Scientist: The target is a methyltransferase, and the binder is a 75-residue minibinder.

Target sequence: MKLNVGCGNHRTDGWTNMDIERNDEVKPDIQGDLMDLPDEIQGVTHVYLGHVLEHLALGTIAPALSKLWERCVPGVEIAVVGPDCDRARALDRAGRLYGIKLQDVVHGAGRWANDVHLWECTPGRLERVLRRSGVQDVRHVSIASAELSAWPVTSRVDWQCAMIASLEAKP

Starting binder: MLSPKDKKLEKKMLKKLSKYIEKYEKEHGIPKTAREVVKVVEKFQEENPEFSSEKNFRALTRFLAYLLMKRALGE

Backbone model:
Amino acid sequence: MKLNVGCGNHRTDGWTNMDIERNDEVKPDIQGDLMDLPDEIQGVTHVYLGHVLEHLALGTIAPALSKLWERCVPGVEIAVVGPDCDRARALDRAGRLYGIKLQDVVHGAGRWANDVHLWECTPGRLERVLRRSGVQDVRHVSIASAELSAWPVTSRVDWQCAMIASLEAKP
Amino acid sequence: MLSPKDKKLEKKMLKKLSKYIEKYEKEHGIPKTAREVVKVVEKFQEENPEFSSEKNFRALTRFLAYLLMKRALGE
């Protein structure tokens, strides 16, 4: 199973797409919550987390991910994309956010009720969260990296960061 | 843009939210998701109609998110 967590309206063929929403625009294969994983999530070989973790309370992420790893095979491949709030601030200072508000990158846009960021995502914090969940092999990659072409990345913008990781065995 | 008067009112609101969150956590534990944070703030605004504006909703949600983040980072 190749799990696309928080797929939104970007359902990707060849993946098991999971989202908490199911409506005319959001059509997951499994309606599910990372904080309470459906039992059918098993034998996971690939995990993609695209703009998901910033919507979870920071202190709850590592325990939730640790439970997700229990559903995965040894050697599971992992990719995570989220905001890079340090980079967003640098781009804002340089006048290079091009109509995007810094506060929307940092806090969420509030365009819908759940578009709220619960922590300021940075490469360092994201790496720390992944390591606290039990992942040792973590690499920060450019959002422009060709390595991300194997993953269901829907957009690539300068204020995003990306991690690629794997987990050989449970700690 | 916040005037000095509006800053005082917002500070009062956020202090009241802090006390509300302490009570919430004793009964329910910490909020875990953006959905739960939104529901907590909506319930706070129902119980405190003087703070029920959409502008205050954004201030309340950002402050609650900040408190949760600071706690996780060890302040």

Where does it sit?

Colleague: Its second and third helices, and the loop before the second, cover the target's His55 to Thr60 and a stretch from His107 to Glu120, reaching out to Ile20 and Glu21. Structures and outcomes here are all predictions, with no measured affinities behind them. Replacements are always in the binder, and each candidate is compared with the reference, the best design so far.

Scientist: Take glutamate 54 to phenylalanine with methionine 69 to glutamine. Glu54 has no lasting target contact, while Met69 rests against the target's Trp119 and Glu120. Should I prioritize this candidate?

Colleague: No particular reason to; predicted binding is about unchanged, so the starting design remains the reference. Phe54 finds no partner. Gln69 stays against Trp119 and hydrogen-bonds to the Glu120 backbone, perhaps trading nonpolar contact for a polar one.

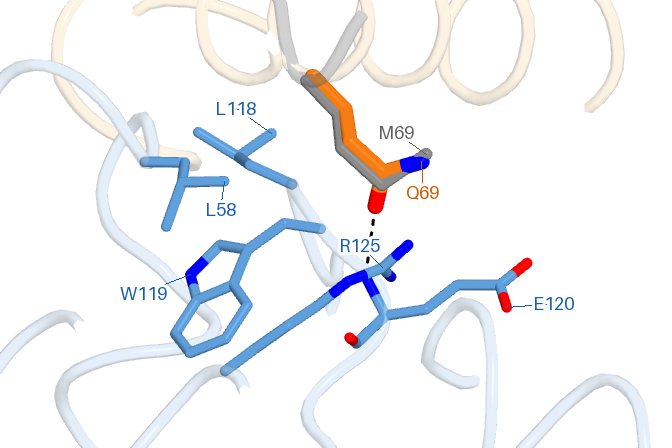
Methionine 69 to glutamine near target Trp119 and Glu120, with the old side chain gray, the new one orange and target residues blue. These views use one predicted model apiece and draw its polar contacts as dashes; the text follows the consensus of the predictions, so the two can differ.

Scientist: Are alanine 34 to phenylalanine and alanine 72 to leucine an improvement? Ala34 lies against target His55 and Val116, sharing a backbone hydrogen bond with His55. Ala72 touches target Leu58.

Colleague: No, a large predicted step backward, with no reliable placement of the binder. A residue held backbone to backbone probably has little room for a ring, though Leu72 could also crowd the interface.

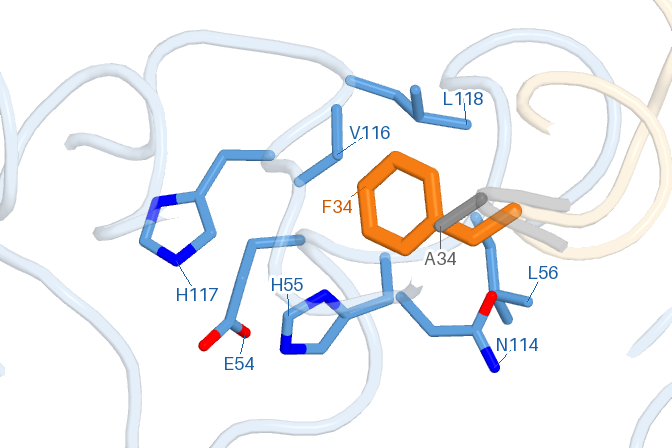
Alanine 34 to phenylalanine, laid onto the earlier pose, near target His55 and Val116.

Scientist: Arg35 forms a salt bridge with target Glu21 and touches Ile20 and Asn114; Leu73 meets target Leu58. What do arginine 35 to glutamate and leucine 73 to aspartate do to the complex?

Colleague: They weaken it in the model. Glu35 keeps only Asn114, and its charge would be expected to repel Glu21. Asp73 pairs with target Arg125 but gives up Leu58. The new salt bridge apparently cannot cover the losses.

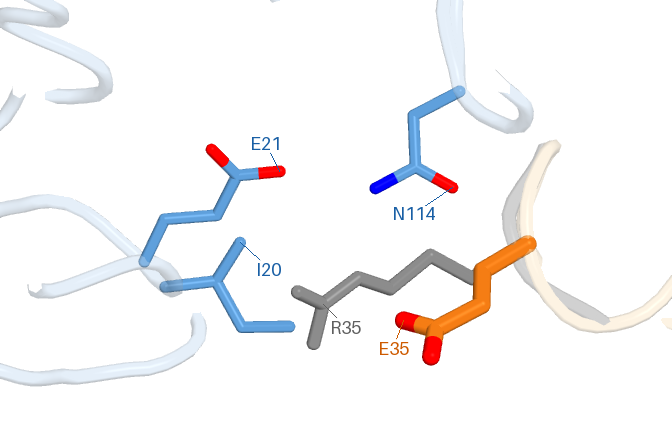
Arginine 35 to glutamate near target Ile20, Glu21 and Asn114.

Scientist: Suppose we have isoleucine 30 to methionine, proline 31 to alanine and alanine 65 to leucine. Ile30 and Pro31 graze target Thr60 and Ala57 respectively, and Ala65 sits against Leu118. Would this be a poorer binder?

Colleague: Yes, a much poorer one by prediction, without a dependable bound arrangement. Leucine may be too bulky beside Leu118, or losing proline may relax the binder's loop.

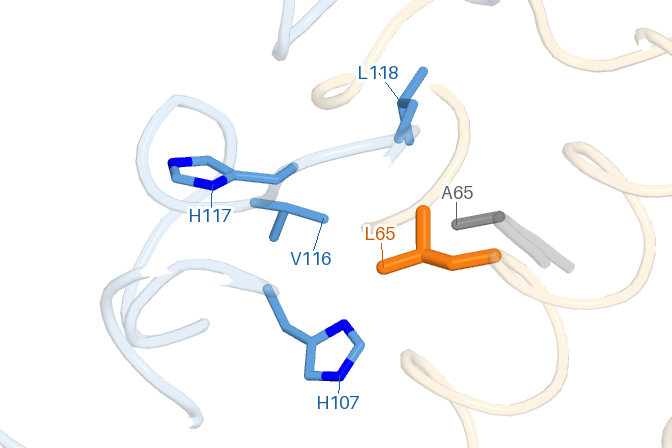
Alanine 65 to leucine near target Val116 and Leu118.

Scientist: Ala72 and Leu73 both touch target Leu58. In the model, do alanine 72 to serine and leucine 73 to phenylalanine tighten or loosen the complex?

Colleague: They loosen the modelled complex. Ser72 retains Leu58 and hydrogen-bonds to the target's Gly59 backbone, and binder Phe57 gains contact with target Arg111. But Phe73 leaves Leu58 and only brushes Arg125, so lost hydrophobic contact may outweigh the gains.

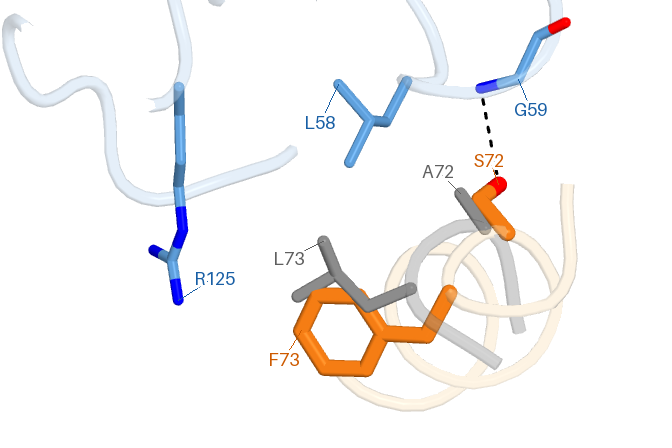
Alanine 72 to serine and leucine 73 to phenylalanine near target Leu58, Gly59 and Arg125.

Scientist: Assume arginine 62 to serine and leucine 68 to alanine. Arg62 lies against target His107, and Leu68 just reaches target Ala57. Is binding predicted to drop?

Colleague: Yes, it is predicted to drop sharply, and the binder's position becomes uncertain. Both replacements shorten side chains, which could uncover His107 or remove support within the binder.

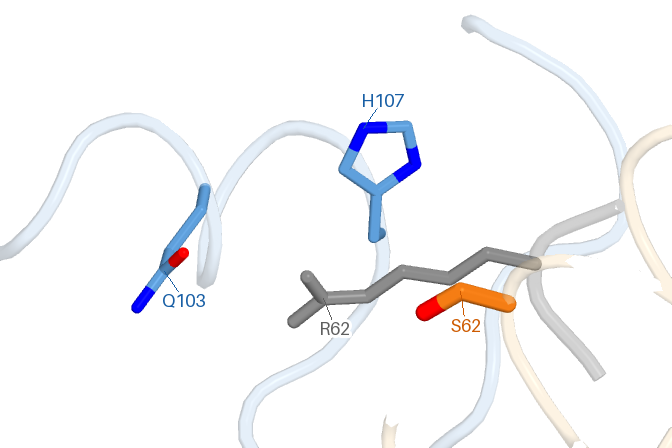
Arginine 62 to serine near target Gln103 and His107.

Scientist: Should I prioritize alanine 34 to arginine with leucine 73 to methionine? The originals touch target His55 and Val116, and target Leu58, respectively.

Colleague: No, predicted binding falls steeply, and no trustworthy complex emerges. Methionine is a fairly conservative substitute, so I suspect the long, charged arginine in alanine's small space, though the pair doesn't isolate it.

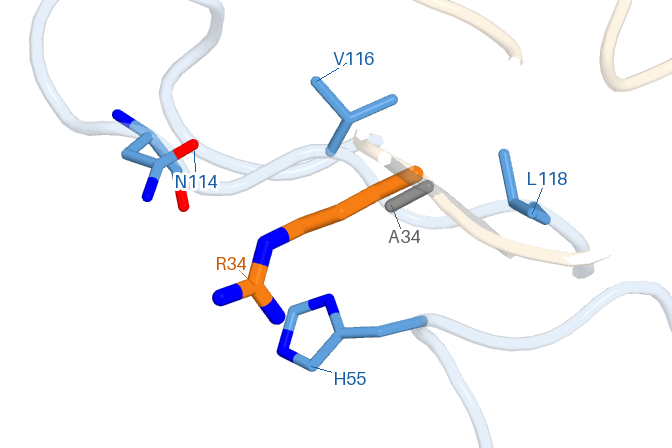
Alanine 34 to arginine near target His55, Asn114 and Val116.

Scientist: Does alanine 34 to valine, again beside target His55 and Val116, improve on the reference when paired with arginine 62 to glutamine, at target His107?

Colleague: No, it's predicted to be far worse. Val34 keeps alanine's contacts and adds target Ala113 and Leu118, Gln62 still meets His107, and binder Arg58 hydrogen-bonds to the target's Ala109 backbone. Those contacts don't explain the decline. Valine might strain a close fit, or arginine's charge might matter.

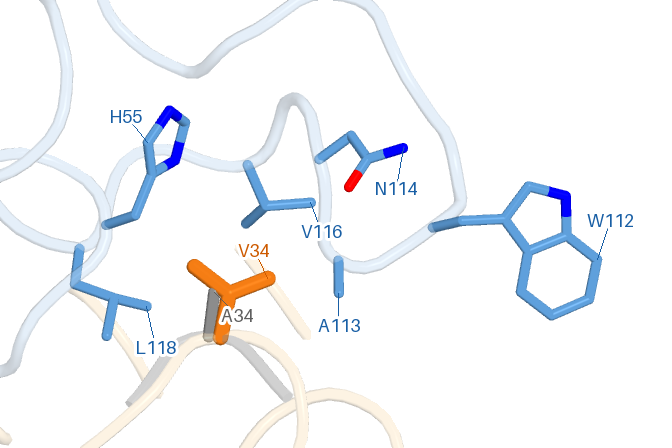
Alanine 34 to valine near target His55, Ala113, Val116 and Leu118.

Scientist: How do arginine 35 to alanine and methionine 69 to isoleucine affect the complex's strength? Arg35 bridges to target Glu21, and Met69 spans target Trp119 and Glu120.

Colleague: They're predicted to weaken it. Ala35 loses the salt bridge and Ile20, hardly reaching Asn114. Ile69 keeps only Trp119, and binder Leu73 slips off target Leu58. Reduced reach at either position could be responsible.

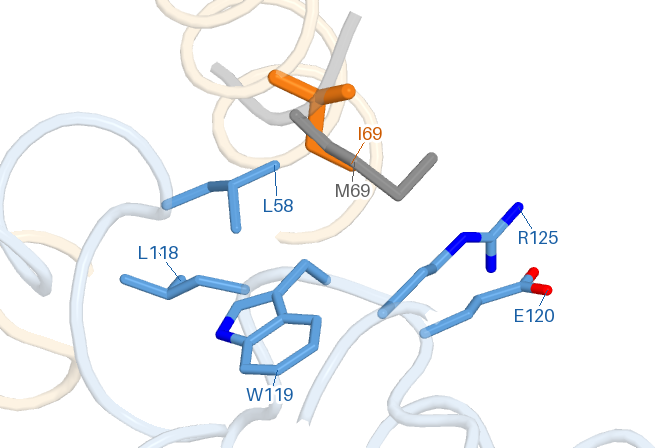
Methionine 69 to isoleucine near target Leu58, Trp119 and Glu120.

Scientist: Suppose we combine isoleucine 30 to leucine, arginine 35 to glutamate and leucine 73 to phenylalanine. The originals skim target Thr60, pair with Glu21 and touch Leu58, respectively. Does the binder get poorer?

Colleague: Yes, far poorer in the prediction. Leu30 loses its contact, and Glu35 only grazes Ile20 and Asn114. Phe73 this time touches both Leu58 and Arg125, which makes the reversed charge near Glu21 a plausible culprit.

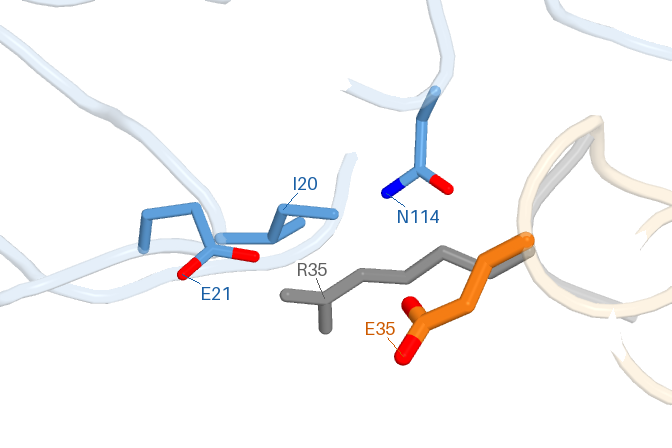
Arginine 35 to glutamate beside target Ile20, Glu21 and Asn114.

Scientist: Do arginine 62 to glycine and alanine 65 to valine tighten or loosen the complex? The old residues meet target His107 and Leu118, respectively.

Colleague: They loosen the modelled complex greatly. Gly62 loses His107, while Val65 stays against Leu118. Binder Glu42 and Glu54 gain salt bridges to target Arg111, which binder Phe57 also touches, without rescuing the candidate. Glycine and branched valine both tend to destabilize helices, which may contribute.

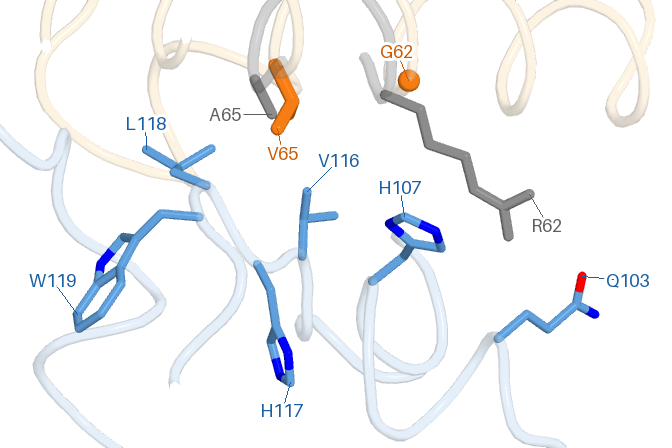
Alanine 65 to valine and arginine 62 to glycine near target His107 and Leu118.

Scientist: Assume alanine 34 to phenylalanine, valine 37 to threonine and methionine 69 to phenylalanine. Ala34 adjoins target His55, Val37 touches Leu118, and Met69 covers Trp119 and Glu120. Is a drop predicted?

Colleague: Yes, a large predicted drop, with no convincing docked structure. Every candidate enlarging Ala34 has fared badly, which suggests crowding, although each carries other replacements.

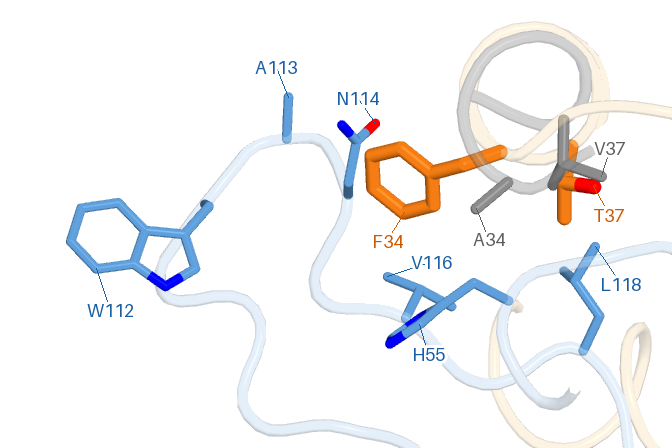
Alanine 34 to phenylalanine and valine 37 to threonine near target His55, Val116 and Leu118.

Scientist: Should I prioritize glutamate 54 to phenylalanine with lysine 70 to aspartate? Neither original residue consistently touches the target.

Colleague: Yes; predicted binding rises, and this becomes the reference. Neither new residue makes a lasting contact, but binder Tyr66 now lies against target His107 and Glu120, hydrogen-bonding to the latter. The effect seems indirect. Asp70, a helical turn from Tyr66, might alter its surroundings, but neither replacement is tested alone.

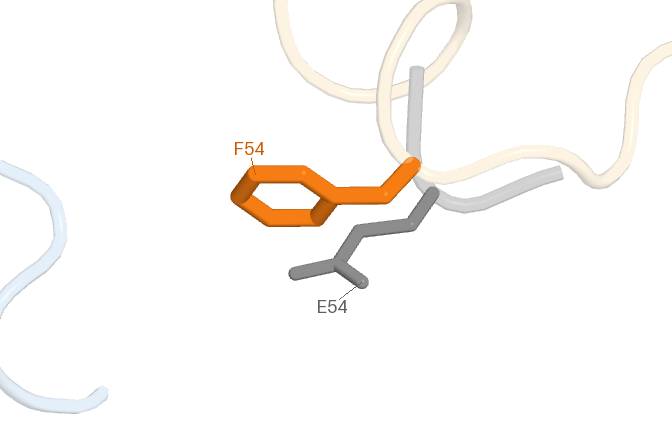
Glutamate 54 to phenylalanine, with no target residue close enough to draw.

Scientist: Are leucine 17 to phenylalanine, valine 37 to alanine and methionine 69 to glutamine an improvement on that? Leu17 has no regular target partner, Val37 touches target Leu118, and Met69 meets Trp119 and Glu120.

Colleague: Yes, a predicted improvement, and all three carry into the new reference. Gln69 keeps Trp119 and hydrogen-bonds to both the Glu120 backbone and target Arg125, which suits an amide that can donate and accept. Ala37 only skims Leu118, binder Val38 gains target Val116, and Phe17 stays out of the interface. Gln69 brought no gain in the first candidate, so its context may matter.

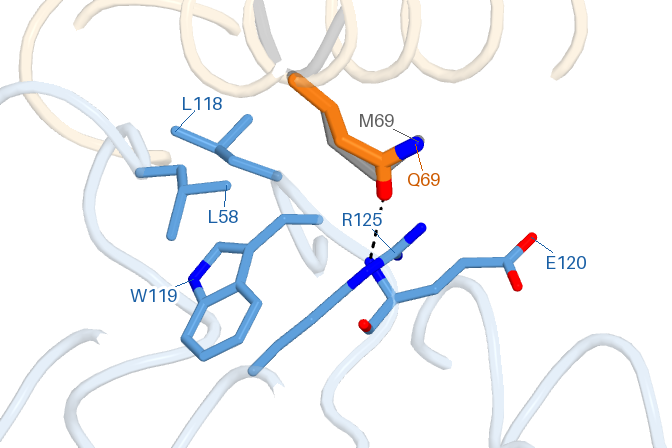
Methionine 69 to glutamine near target Trp119, Glu120 and Arg125.

Scientist: What do lysine 19 to proline and serine 52 to threonine do to the complex's strength? Neither old residue holds a target contact.

Colleague: They strengthen it in the model, making this the reference. Neither new residue engages the target. However, binder Phe57 replaces Val38 against target Val116, and binder Arg58 rests against target Gln103, hydrogen-bonding to its backbone. The third helix may settle differently, though the contacts don't reveal why.

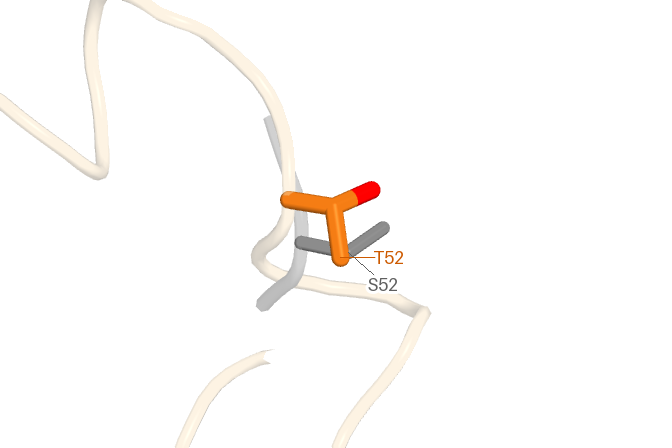
Serine 52 to threonine, with no target residue near enough to show.

Scientist: Suppose we add alanine 65 to methionine and glutamine 69 to lysine. Ala65 meets target Leu118, while Gln69 engages Trp119, Glu120 and Arg125. Would the binder be poorer?

Colleague: Yes, much poorer by prediction, and it can't be placed reliably. Methionine may overfill the space by Leu118, while lysine cannot accept a hydrogen bond from Arg125 and would bring like charges together.

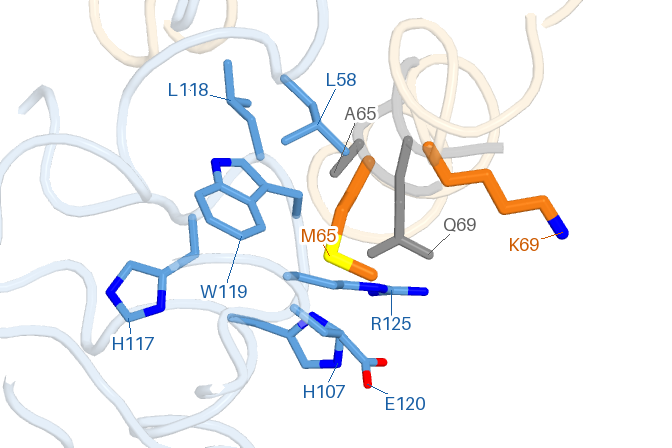
Alanine 65 to methionine and glutamine 69 to lysine near target Leu118, Glu120 and Arg125.

Scientist: Do arginine 35 to glutamine and phenylalanine 57 to leucine tighten or loosen the complex? Arg35 pairs with target Glu21, and Phe57 touches target Val116.

Colleague: They loosen the computed complex. Neutral Gln35 touches Asn114 but loses the salt bridge, Leu57 no longer holds Val116, and binder Arg58 lets go of target Gln103. Both the charge and the ring's reach may matter.

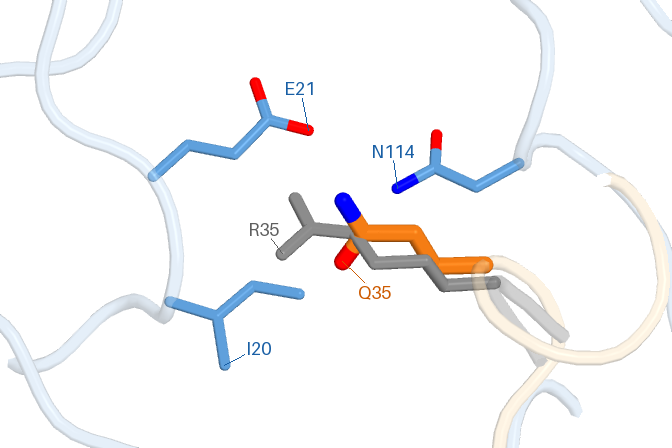
Arginine 35 to glutamine near target Ile20, Glu21 and Asn114.

Scientist: Assume phenylalanine 54 to glutamate and alanine 65 to glycine. In the current reference, Phe54 touches target Gly110, and Ala65 touches Leu118. Is binding predicted to drop?

Colleague: No, it's predicted to stay about level, so the reference stands. Glu54 hydrogen-bonds to the target's Arg111 backbone, Gly65 just brushes Leu118, and binder Arg58 loses its hydrogen bond to target Gln103. Unless the effects cancel, position 54 seems flexible and position 65 tolerates shrinking.

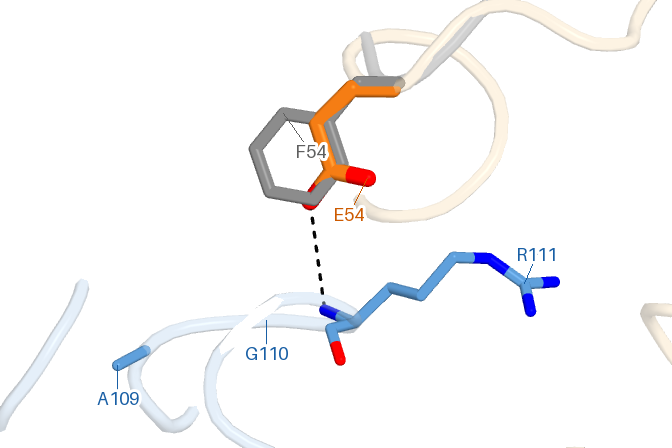
Phenylalanine 54 to glutamate near target Ala109, Gly110 and Arg111.

Scientist: Which design is best overall?

Colleague: The one carrying Phe17, Pro19, Ala37, Thr52, Phe54, Gln69 and Asp70. It is predicted to bind far better than the start, with a confidently modelled interface.

Final binder: MLSPKDKKLEKKMLKKFSPYIEKYEKEHGIPKTAREAVKVVEKFQEENPEFTSFKNFRALTRFLAYLLQDRALGE

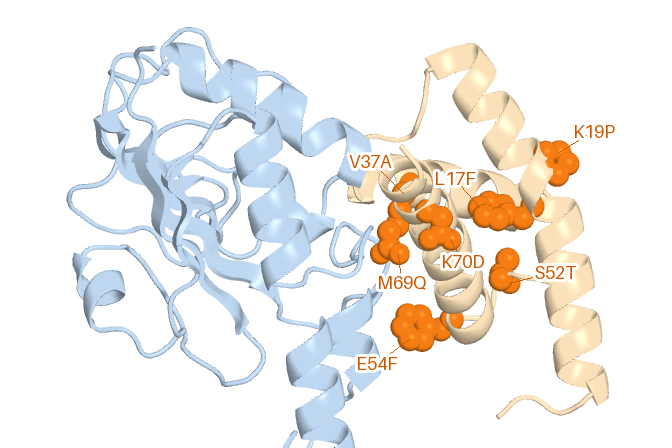
The final complex, with the target pale blue, the binder pale orange and side chains differing from the start as orange spheres.

Scientist: So what does this target want from a binder?

Colleague: The predictions favor a close fit, with binder Lys32 and Ala34 bonded backbone to backbone with target Ala57 and His55. They favor small side chains at binder positions 34 and 65, a positive Arg35 facing target Glu21, and nonpolar Ala72 and Leu73 against target Leu58.

Elsewhere on the binder's third helix, they favor aromatic Phe57 against target Val116, long Arg62 at His107, and Tyr66 reaching His107 and Glu120. Binder Arg58 bonds to the target's Gln103 and Gly108 backbones and pairs with Asp104, while the amide of binder Gln69 links the Glu120 backbone with Arg125.

They argue against bulk at binder positions 34 or 65, removing or reversing the charge at 35, shortening Arg62, and giving up the Leu58 contact for a polar one. Because replacements always come in groups, these preferences are inferences, best supported where several candidates agree.